# Redesigning a nanobody against a winged helix-turn-helix regulator

The target was a winged helix-turn-helix transcriptional regulator from Cylindrospermopsis.

Target sequence: MPTSLHTTSYLMAQTFHALSDPIRIAVIELLRHRELCVCDLCNALGISQSKLSFHLKILKQTSLVVNRQEGRWIYYSLNLGQFQILEQYLQDIRVNSPVLPLTSFCE

Starting nanobody, numbered sequentially rather than by an antibody scheme: EVQLVESGGGLVQTGDSLRLSCAASGSISRPYSMAWFRQAPGKQRELVARVIGDWLTFYADFAKVRFTISRDTAKQTVYLQMSSLRPEDTAVYYCAVFEGSRRYWGQGTQVTVSS

The predicted pose of the binder on its target:
Amino acid sequence: MPTSLHTTSYLMAQTFHALSDPIRIAVIELLRHRELCVCDLCNALGISQSKLSFHLKILKQTSLVVNRQEGRWIYYSLNLGQFQILEQYLQDIRVNSPVLPLTSFCE
Amino acid sequence: EVQLVESGGGLVQTGDSLRLSCAASGSISRPYSMAWFRQAPGKQRELVARVIGDWLTFYADFAKVRFTISRDTAKQTVYLQMSSLRPEDTAVYYCAVFEGSRRYWGQGTQVTVSS
């Protein structure tokens, strides 16, 4: 059980921040069914390696992607366990939060 | 071998609309992305729009409001709907398909917008 709400909410917020960019969503879409190297990702996205490296760093820091090195090539793939954590968080909100009529006054 | 055939270009008036089509044929299973580029006389080829997967679209600033890229995956076809055309949109429009580290280009279709 986490001992700090700040630590747990901070990590969750960082992970959603990592997802809040169209280029990073495109990286995730490209990796859905396959592992890709940096040059494949650059080619599909139409961006430089330096710009891609910035986005991959953010995705890796939040564990949304993992990489492996094979020779001079670096390959990226999705970390489905991290996506499961996000899915469970959203599912818990949807399933376990009753929608009740609001009778309080916000004055 | 992958072949790309653009169509739908032509001469139109300012304010008109055009729909460009690009059909991909040959041995291609699932392109990573498809795009439209354009090249005006004396200028560098520039991105107009890109679609990644079946739905995720990106646009150059000049295209964001007036142009729409879409894809028919069953036909291996990408479209560019262009509206409110202006003389500065005059260019050769090229289709591009990206698969792996490879990039395939069509021969281009001319779009000319008169004032």

All structures and binding changes described here were computed by a model, not measured.

## Round 1: Tyr32Arg and Ser101Asn

In predicted binding, the Tyr32Arg and Ser101Asn variant fell far short of the starting nanobody, which remained the working design. Tyr32 in the binder's CDR1 loop had rested against target Arg34, while Ser101 in CDR3 made a backbone hydrogen bond to target Asp40. The variant could not be placed reliably. Repulsion between the new arginine and Arg34 was a plausible cause, though neither replacement was tested alone.

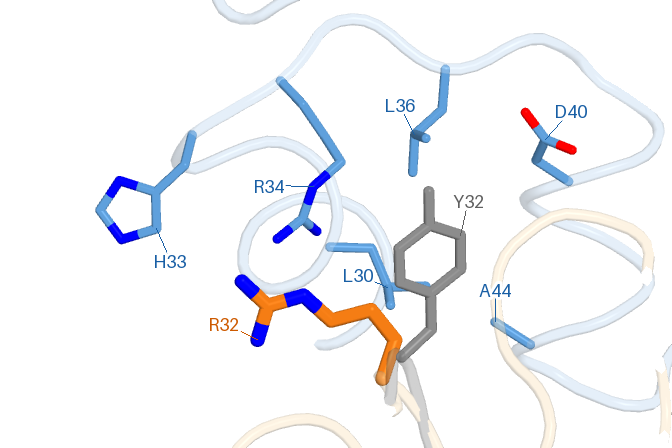
Tyr32Arg laid onto the earlier pose, with the old side chain gray, the new one orange, and target residues including Leu30, Arg34 and Ala44 blue. Only one of the repeated predictions is pictured each time, with dashes for its possible hydrogen bonds; the description keeps to bonds found in a majority of the models.

## Round 2: Ile52Val and Arg102Ser

With Ile52Val and Arg102Ser, the modelled grip tightened, and both entered the working design. In CDR2, the smaller valine kept isoleucine's contacts with target Ala26, Leu30 and Leu45. In CDR3, serine kept the backbone hydrogen bond to target Asn43. These unchanged contacts did not explain the gain or reveal which replacement produced it.

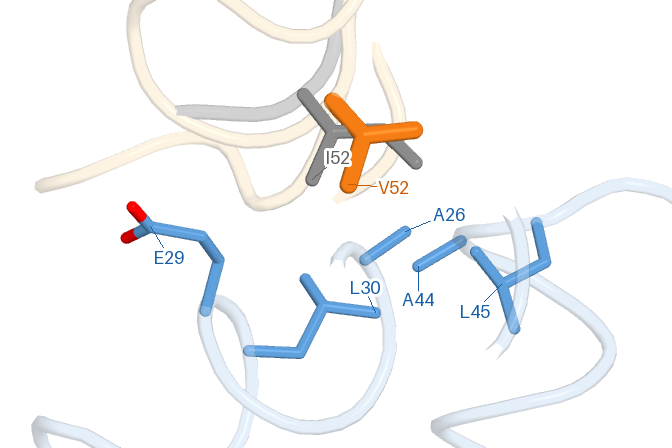
Ile52Val beside target Ala26, Leu30 and Leu45.

## Round 3: Arg50Leu

The predicted affinity with Arg50Leu trailed far behind that of the working design. Arg50 in CDR2 had hydrogen-bonded to the backbone of target Ala44 and Leu45 while lying against Leu45. With leucine, no dependable pose emerged. Its side chain cannot donate hydrogen bonds, which probably mattered here, and arginine stayed.

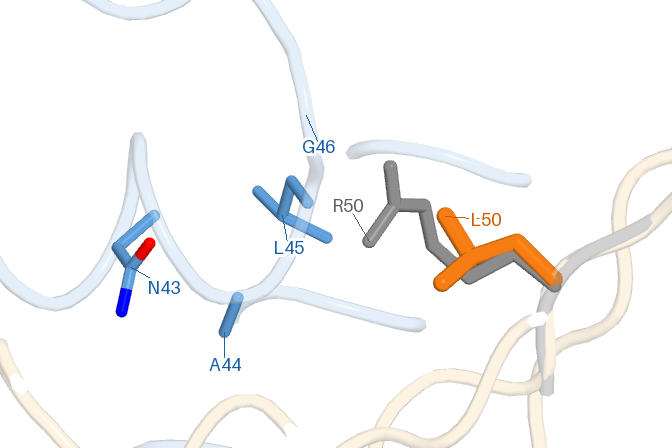
Arg50Leu laid onto the earlier pose, near target Asn43, Ala44, Leu45 and Gly46.

## Round 4: Ser33Ile

The Ser33Ile variant greatly underperformed the working design in computed binding and was dropped. Ser33 in CDR1 had made a hydrogen bond to the backbone of target Ala44, whereas the variant found no convincing position on the target. Isoleucine removed the hydroxyl and added branched bulk, either of which could have spoiled a close approach.

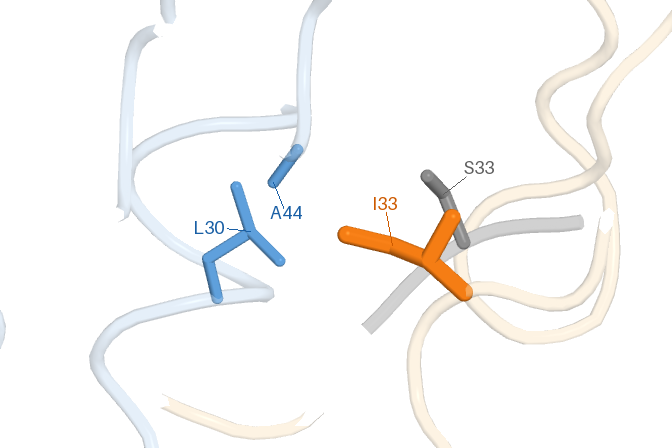
Ser33Ile near target Leu30 and Ala44.

## Round 5: Gly100Phe

Gly100Phe loosened the predicted grip and was not kept. This CDR3 position retained its backbone hydrogen bond to target Asn43, and the new ring reached target Arg34. Binder Ser101 also gained hydrogen bonds to target Asp40 and Asn43, but binder Phe58 lost touch with target Ile23. Accommodating the ring may have shifted the nanobody at a cost the new contacts could not repay.

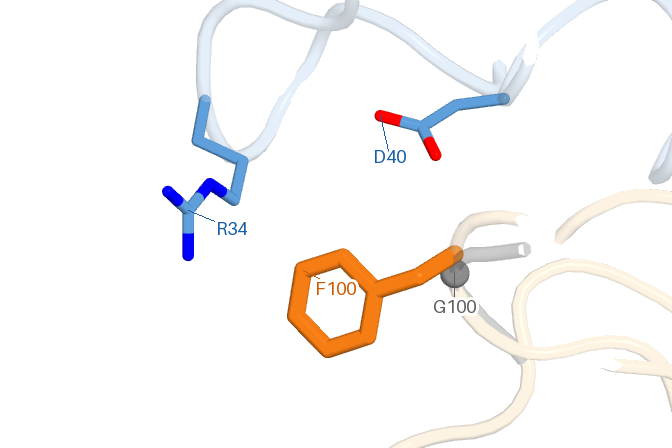
Gly100Phe with target Arg34 and Asp40.

## Round 6: Ser102Gly

The affinity expected from Ser102Gly roughly equalled that of the working design, which kept its serine. Both residues made the same hydrogen bond to target Asn43. Because that bond came from the CDR3 backbone, the side chain seemed dispensable.

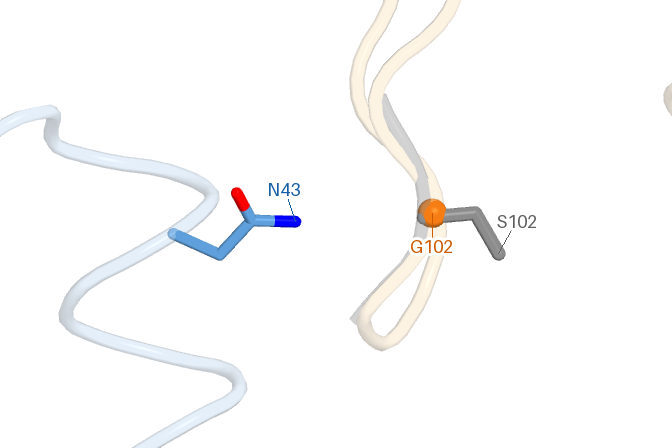
Ser102Gly beside target Asn43.

## Round 7: Ser101Asp

The Ser101Asp variant underperformed the working design in modelled binding and was set aside. Serine and aspartate alike only grazed target Asp40 and Asn43, so no lost contact accounted for the decline. Like charges repel without touching, however, and a negative charge near Asp40 may have been enough.

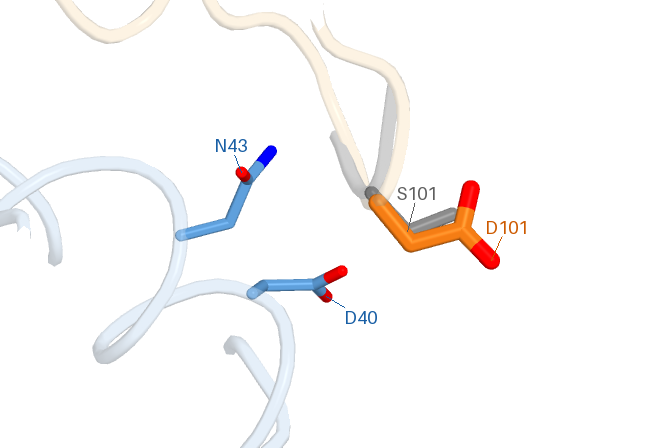
Ser101Asp near target Asp40 and Asn43.

## Round 8: Ser102Glu

With Ser102Glu, the computed grip neither tightened nor loosened appreciably, and serine stayed. The backbone hydrogen bond to target Asn43 survived again. Similar results for glycine, serine and glutamate suggested that this position tolerated a range of sizes, and even the negative charge that had fared poorly next door.

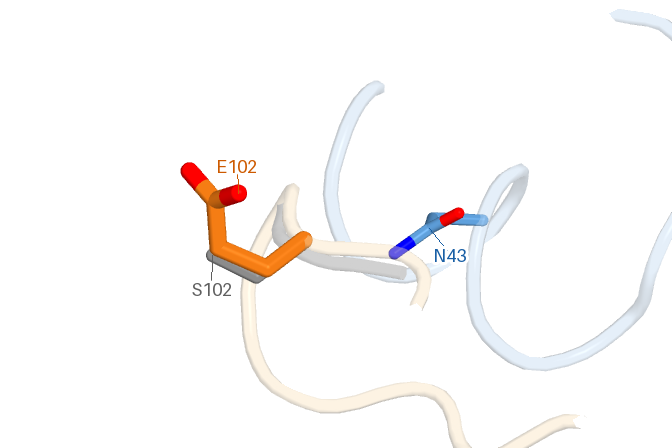
Ser102Glu beside target Asn43.

## Round 9: Arg50Pro and Val52Ile

Arg50Pro with Val52Ile left predicted affinity far below that of the working design, and neither was kept. Binder Arg50 had bonded to the target backbone at Ala44 and Leu45, and binder Val52 had touched target Ala26, Leu30 and Leu45. The variant had no trustworthy pose. Proline was the likelier cause, since it cannot supply arginine's hydrogen bonds and the starting nanobody had accommodated Ile52.

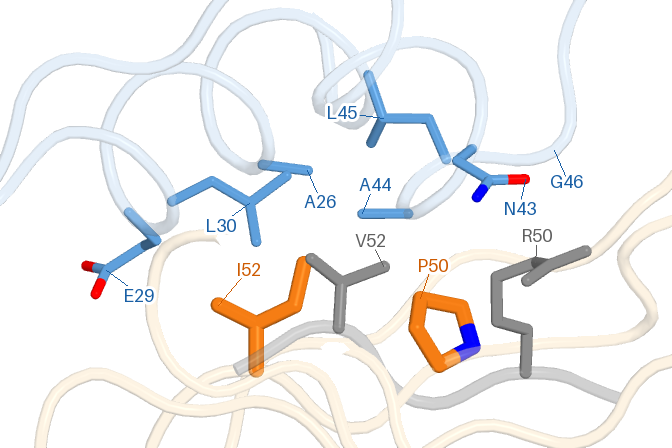
Arg50Pro and Val52Ile with target Ala26, Leu30, Ala44 and Leu45.

## Round 10: Phe58Gly

The Phe58Gly variant was predicted to bind far more weakly than the working design and was discarded. The CDR2 phenylalanine had covered target Pro22, Ile23 and Ala26, a nonpolar patch on a helix. Without it, the nanobody's placement became uncertain. Glycine probably left that patch uncovered and may also have made the binder's backbone too flexible.

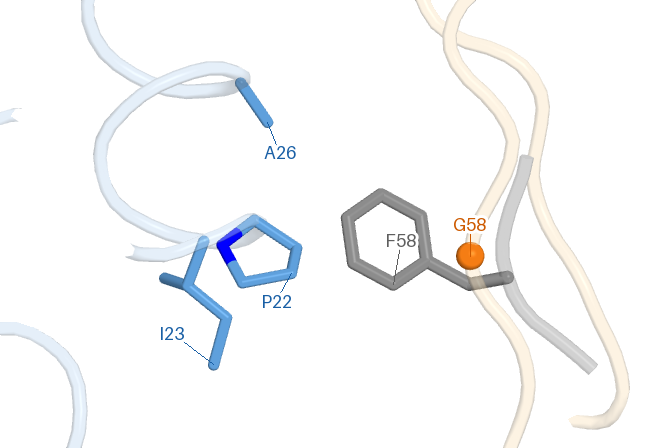
Phe58Gly facing target Pro22, Ile23 and Ala26.

## Round 11: Arg50Met and Leu56Thr

Arg50Met and Leu56Thr sharply loosened the modelled grip, so the working design stood. Binder Arg50 had held the target backbone at Ala44 and Leu45, while Leu56, also in CDR2, had lain against target Ile25, Ala26 and Glu29. No reliable complex was found for the variant. Methionine lacks arginine's side-chain hydrogen bond donors and threonine offers less nonpolar surface than leucine, so either could have contributed.

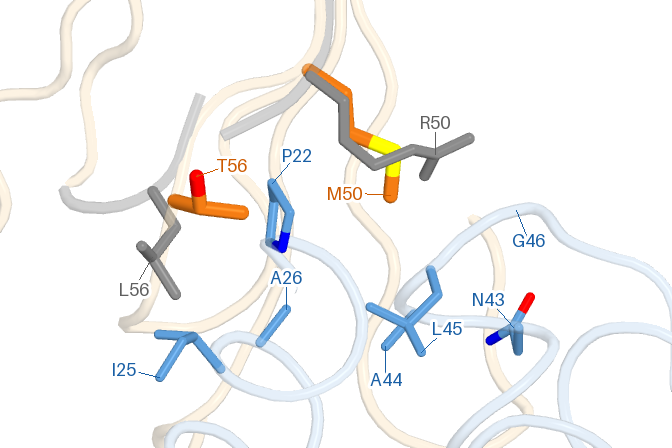
Arg50Met and Leu56Thr laid onto the earlier pose, near target Ile25, Ala26, Ala44 and Leu45.

## Round 12: Gly53Leu

The predicted affinity conferred by Gly53Leu exceeded that of the working design, and the replacement was carried forward. Glycine at this CDR2 position had made no lasting contact, whereas leucine reached target Ala26, Glu29 and Leu30. Burying more of that helix face probably drove the gain.

Its neighbours adjusted too. Binder Val52 gave up target Ala26 and Leu30, and binder Trp55 picked up target Pro22. Binder Arg50 traded its hydrogen bond to the target backbone at Leu45 for one at Asn43, and met target Gly46.

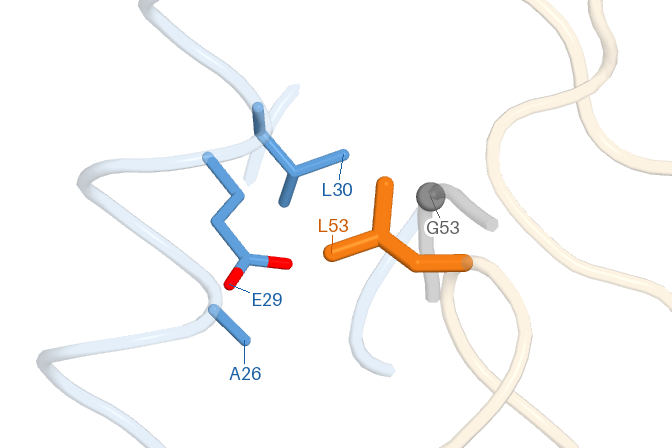
Gly53Leu with target Ala26, Glu29 and Leu30.

## Round 13: Tyr32Asp

The Tyr32Asp variant outperformed the working design in computed binding and took its place. By then, binder Tyr32 sat against target Leu30, Leu36 and Ala44. Aspartate kept the Leu30 and Ala44 contacts, and binder Arg103 gained a hydrogen bond to target Asn43. A negative charge may have suited the surroundings of target Arg34, consistent with the poor showing of the arginine-bearing variant in round 1, but no salt bridge appeared.

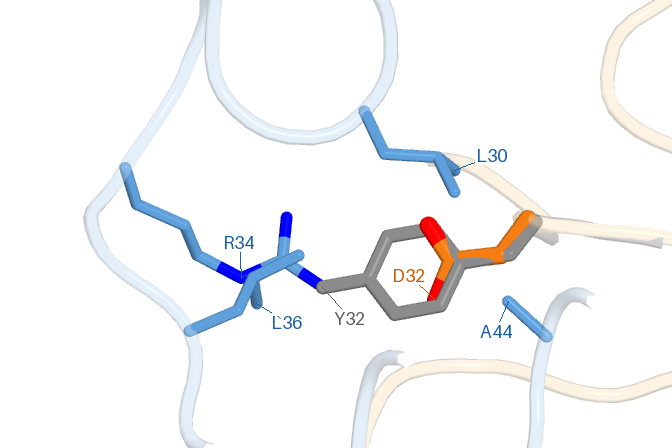
Tyr32Asp among target Leu30, Arg34, Leu36 and Ala44.

## Round 14: Arg50Tyr

Arg50Tyr greatly loosened the predicted grip and was rejected. In the working design, binder Arg50 bonded to the backbone of target Asn43 and leaned on target Leu45. The tyrosine variant yielded no credible pose. Although tyrosine can donate a hydrogen bond, its rigid ring probably could not reproduce the reach and geometry of a flexible, charged arginine.

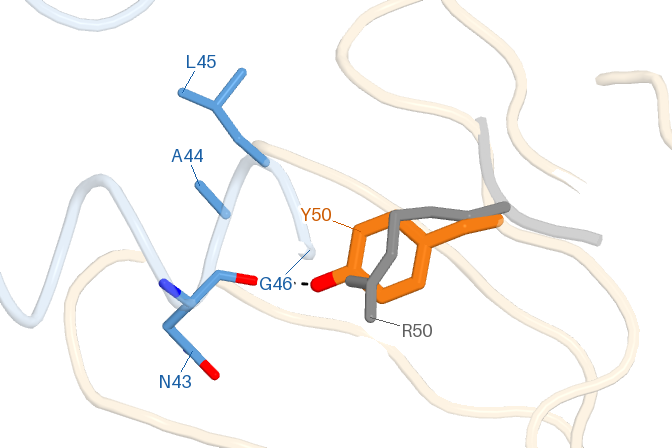
Arg50Tyr near target Asn43, Ala44, Leu45 and Gly46.

## Round 15: Leu56Phe and Gly100Leu

The modelled affinity with Leu56Phe and Gly100Leu trailed that of the working design, and neither was adopted. Binder Phe56 kept leucine's contacts with target Pro22 and Ile23 and added Ala26. Binder Leu100 kept the backbone bond to target Asn43 and reached Arg34. The decline echoed round 5, where bulk at position 100 also added contacts without helping, but here either replacement could have been responsible.

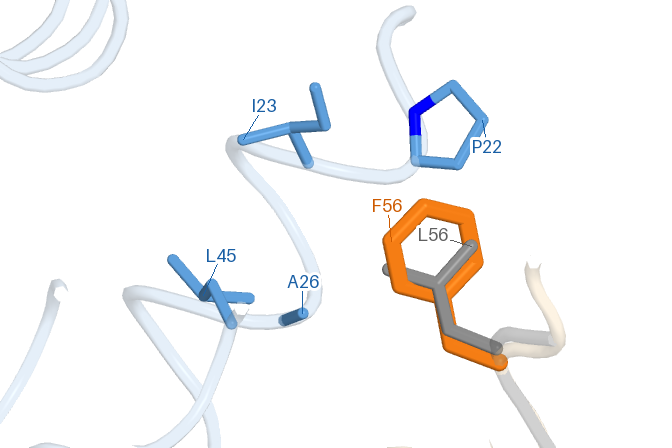
Leu56Phe with target Pro22, Ile23, Ala26 and Leu45.

## Round 16: Leu56Phe and Phe58Arg

Predicted binding of the Leu56Phe and Phe58Arg variant roughly paralleled that of the working design, which was retained. Binder Phe56 still touched target Pro22 and Ile23 and also reached Leu45. At binder position 58, arginine exchanged the ring's contact with Ile23 for hydrogen bonds to the target backbone at Leu45 and Gly46, but came close to positively charged target Lys51. Gains and penalties may have cancelled.

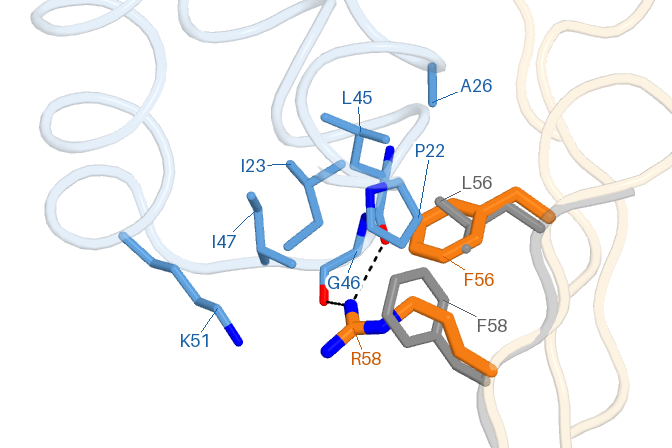
Leu56Phe and Phe58Arg near target Pro22, Ile23, Leu45, Gly46 and Lys51.

## Round 17: Leu56Phe

Leu56Phe alone loosened the computed grip drastically, and leucine stayed. The ring settled on target Ile25 and Ala26 instead of Pro22 and Ile23. Binder Leu53 lost target Ala26, and binder Trp55 lost target Pro22. Binder Arg50 shifted its bonding from the target backbone at Asn43 to Ala44 and Leu45, while binder Ser33 gained contact with Ala44.

The larger ring seemed to disturb the arrangement reached in round 12. Both paired variants had kept it on Pro22 and Ile23 and fared less badly, suggesting that its effect depended on the accompanying replacement.

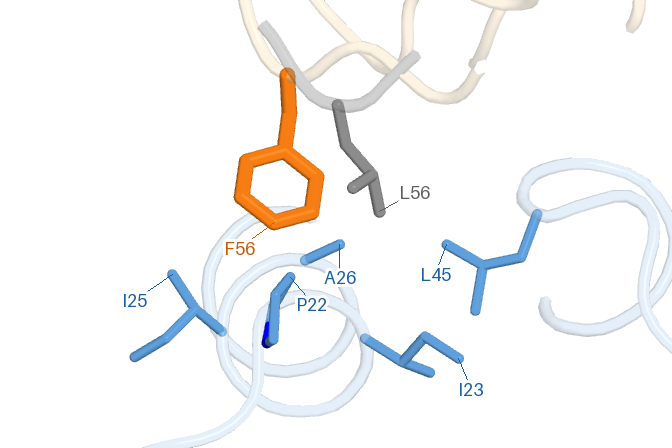
Leu56Phe beside target Pro22, Ile23, Ile25, Ala26 and Leu45.

## The design with Tyr32Asp, Ile52Val, Gly53Leu and Arg102Ser

The best design combined the replacements from rounds 2, 12 and 13. It was predicted to bind far better than the starting nanobody, with moderate confidence in its modelled interface.

Final sequence: EVQLVESGGGLVQTGDSLRLSCAASGSISRPDSMAWFRQAPGKQRELVARVVLDWLTFYADFAKVRFTISRDTAKQTVYLQMSSLRPEDTAVYYCAVFEGSSRYWGQGTQVTVSS

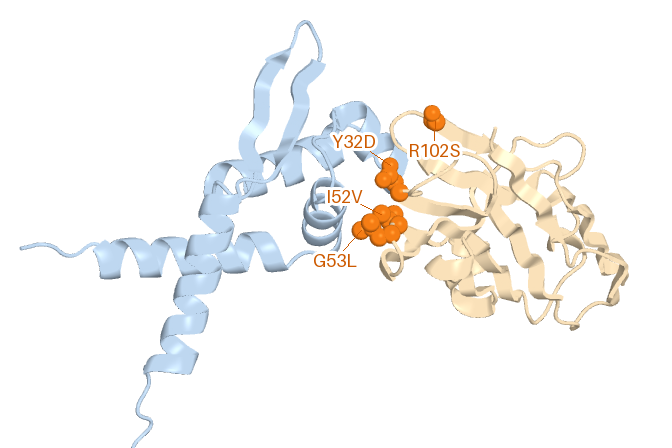
The final complex, with the target pale blue, the binder pale orange and the side chains that differ from the start as orange spheres.

## What this target wanted from a binder

The predictions favored nonpolar CDR2 side chains over the target's helical surface from Pro22 to Leu30 and nearby Leu45. Binder Val52, Leu53, Trp55, Leu56 and Phe58 covered this area, with Trp55 also hydrogen-bonding to target Glu29. Leucine was preferred to glycine at 53 and, as a lone change, to phenylalanine at 56. Position 58 seemed to need a substantial side chain, with arginine tolerated alongside Phe56.

Around target Asn43 and Ala44, the predictions favored hydrogen bond donors. Binder Arg50 and Ser33 held the target backbone, and every variant that replaced either fared far worse. CDR3 surrounded Asn43 with Phe98, Arg103 and the backbones of Gly100 and Ser102. Glycine did best at binder position 100, position 102 accepted serine, glycine or glutamate, and aspartate improved on tyrosine at 32.

The changes to avoid, by these predictions, were replacing binder Arg50 or Ser33, stripping position 58 to glycine, adding bulk at 100, placing aspartate at 101 near target Asp40 and, less certainly, putting a positive charge at 32 near target Arg34.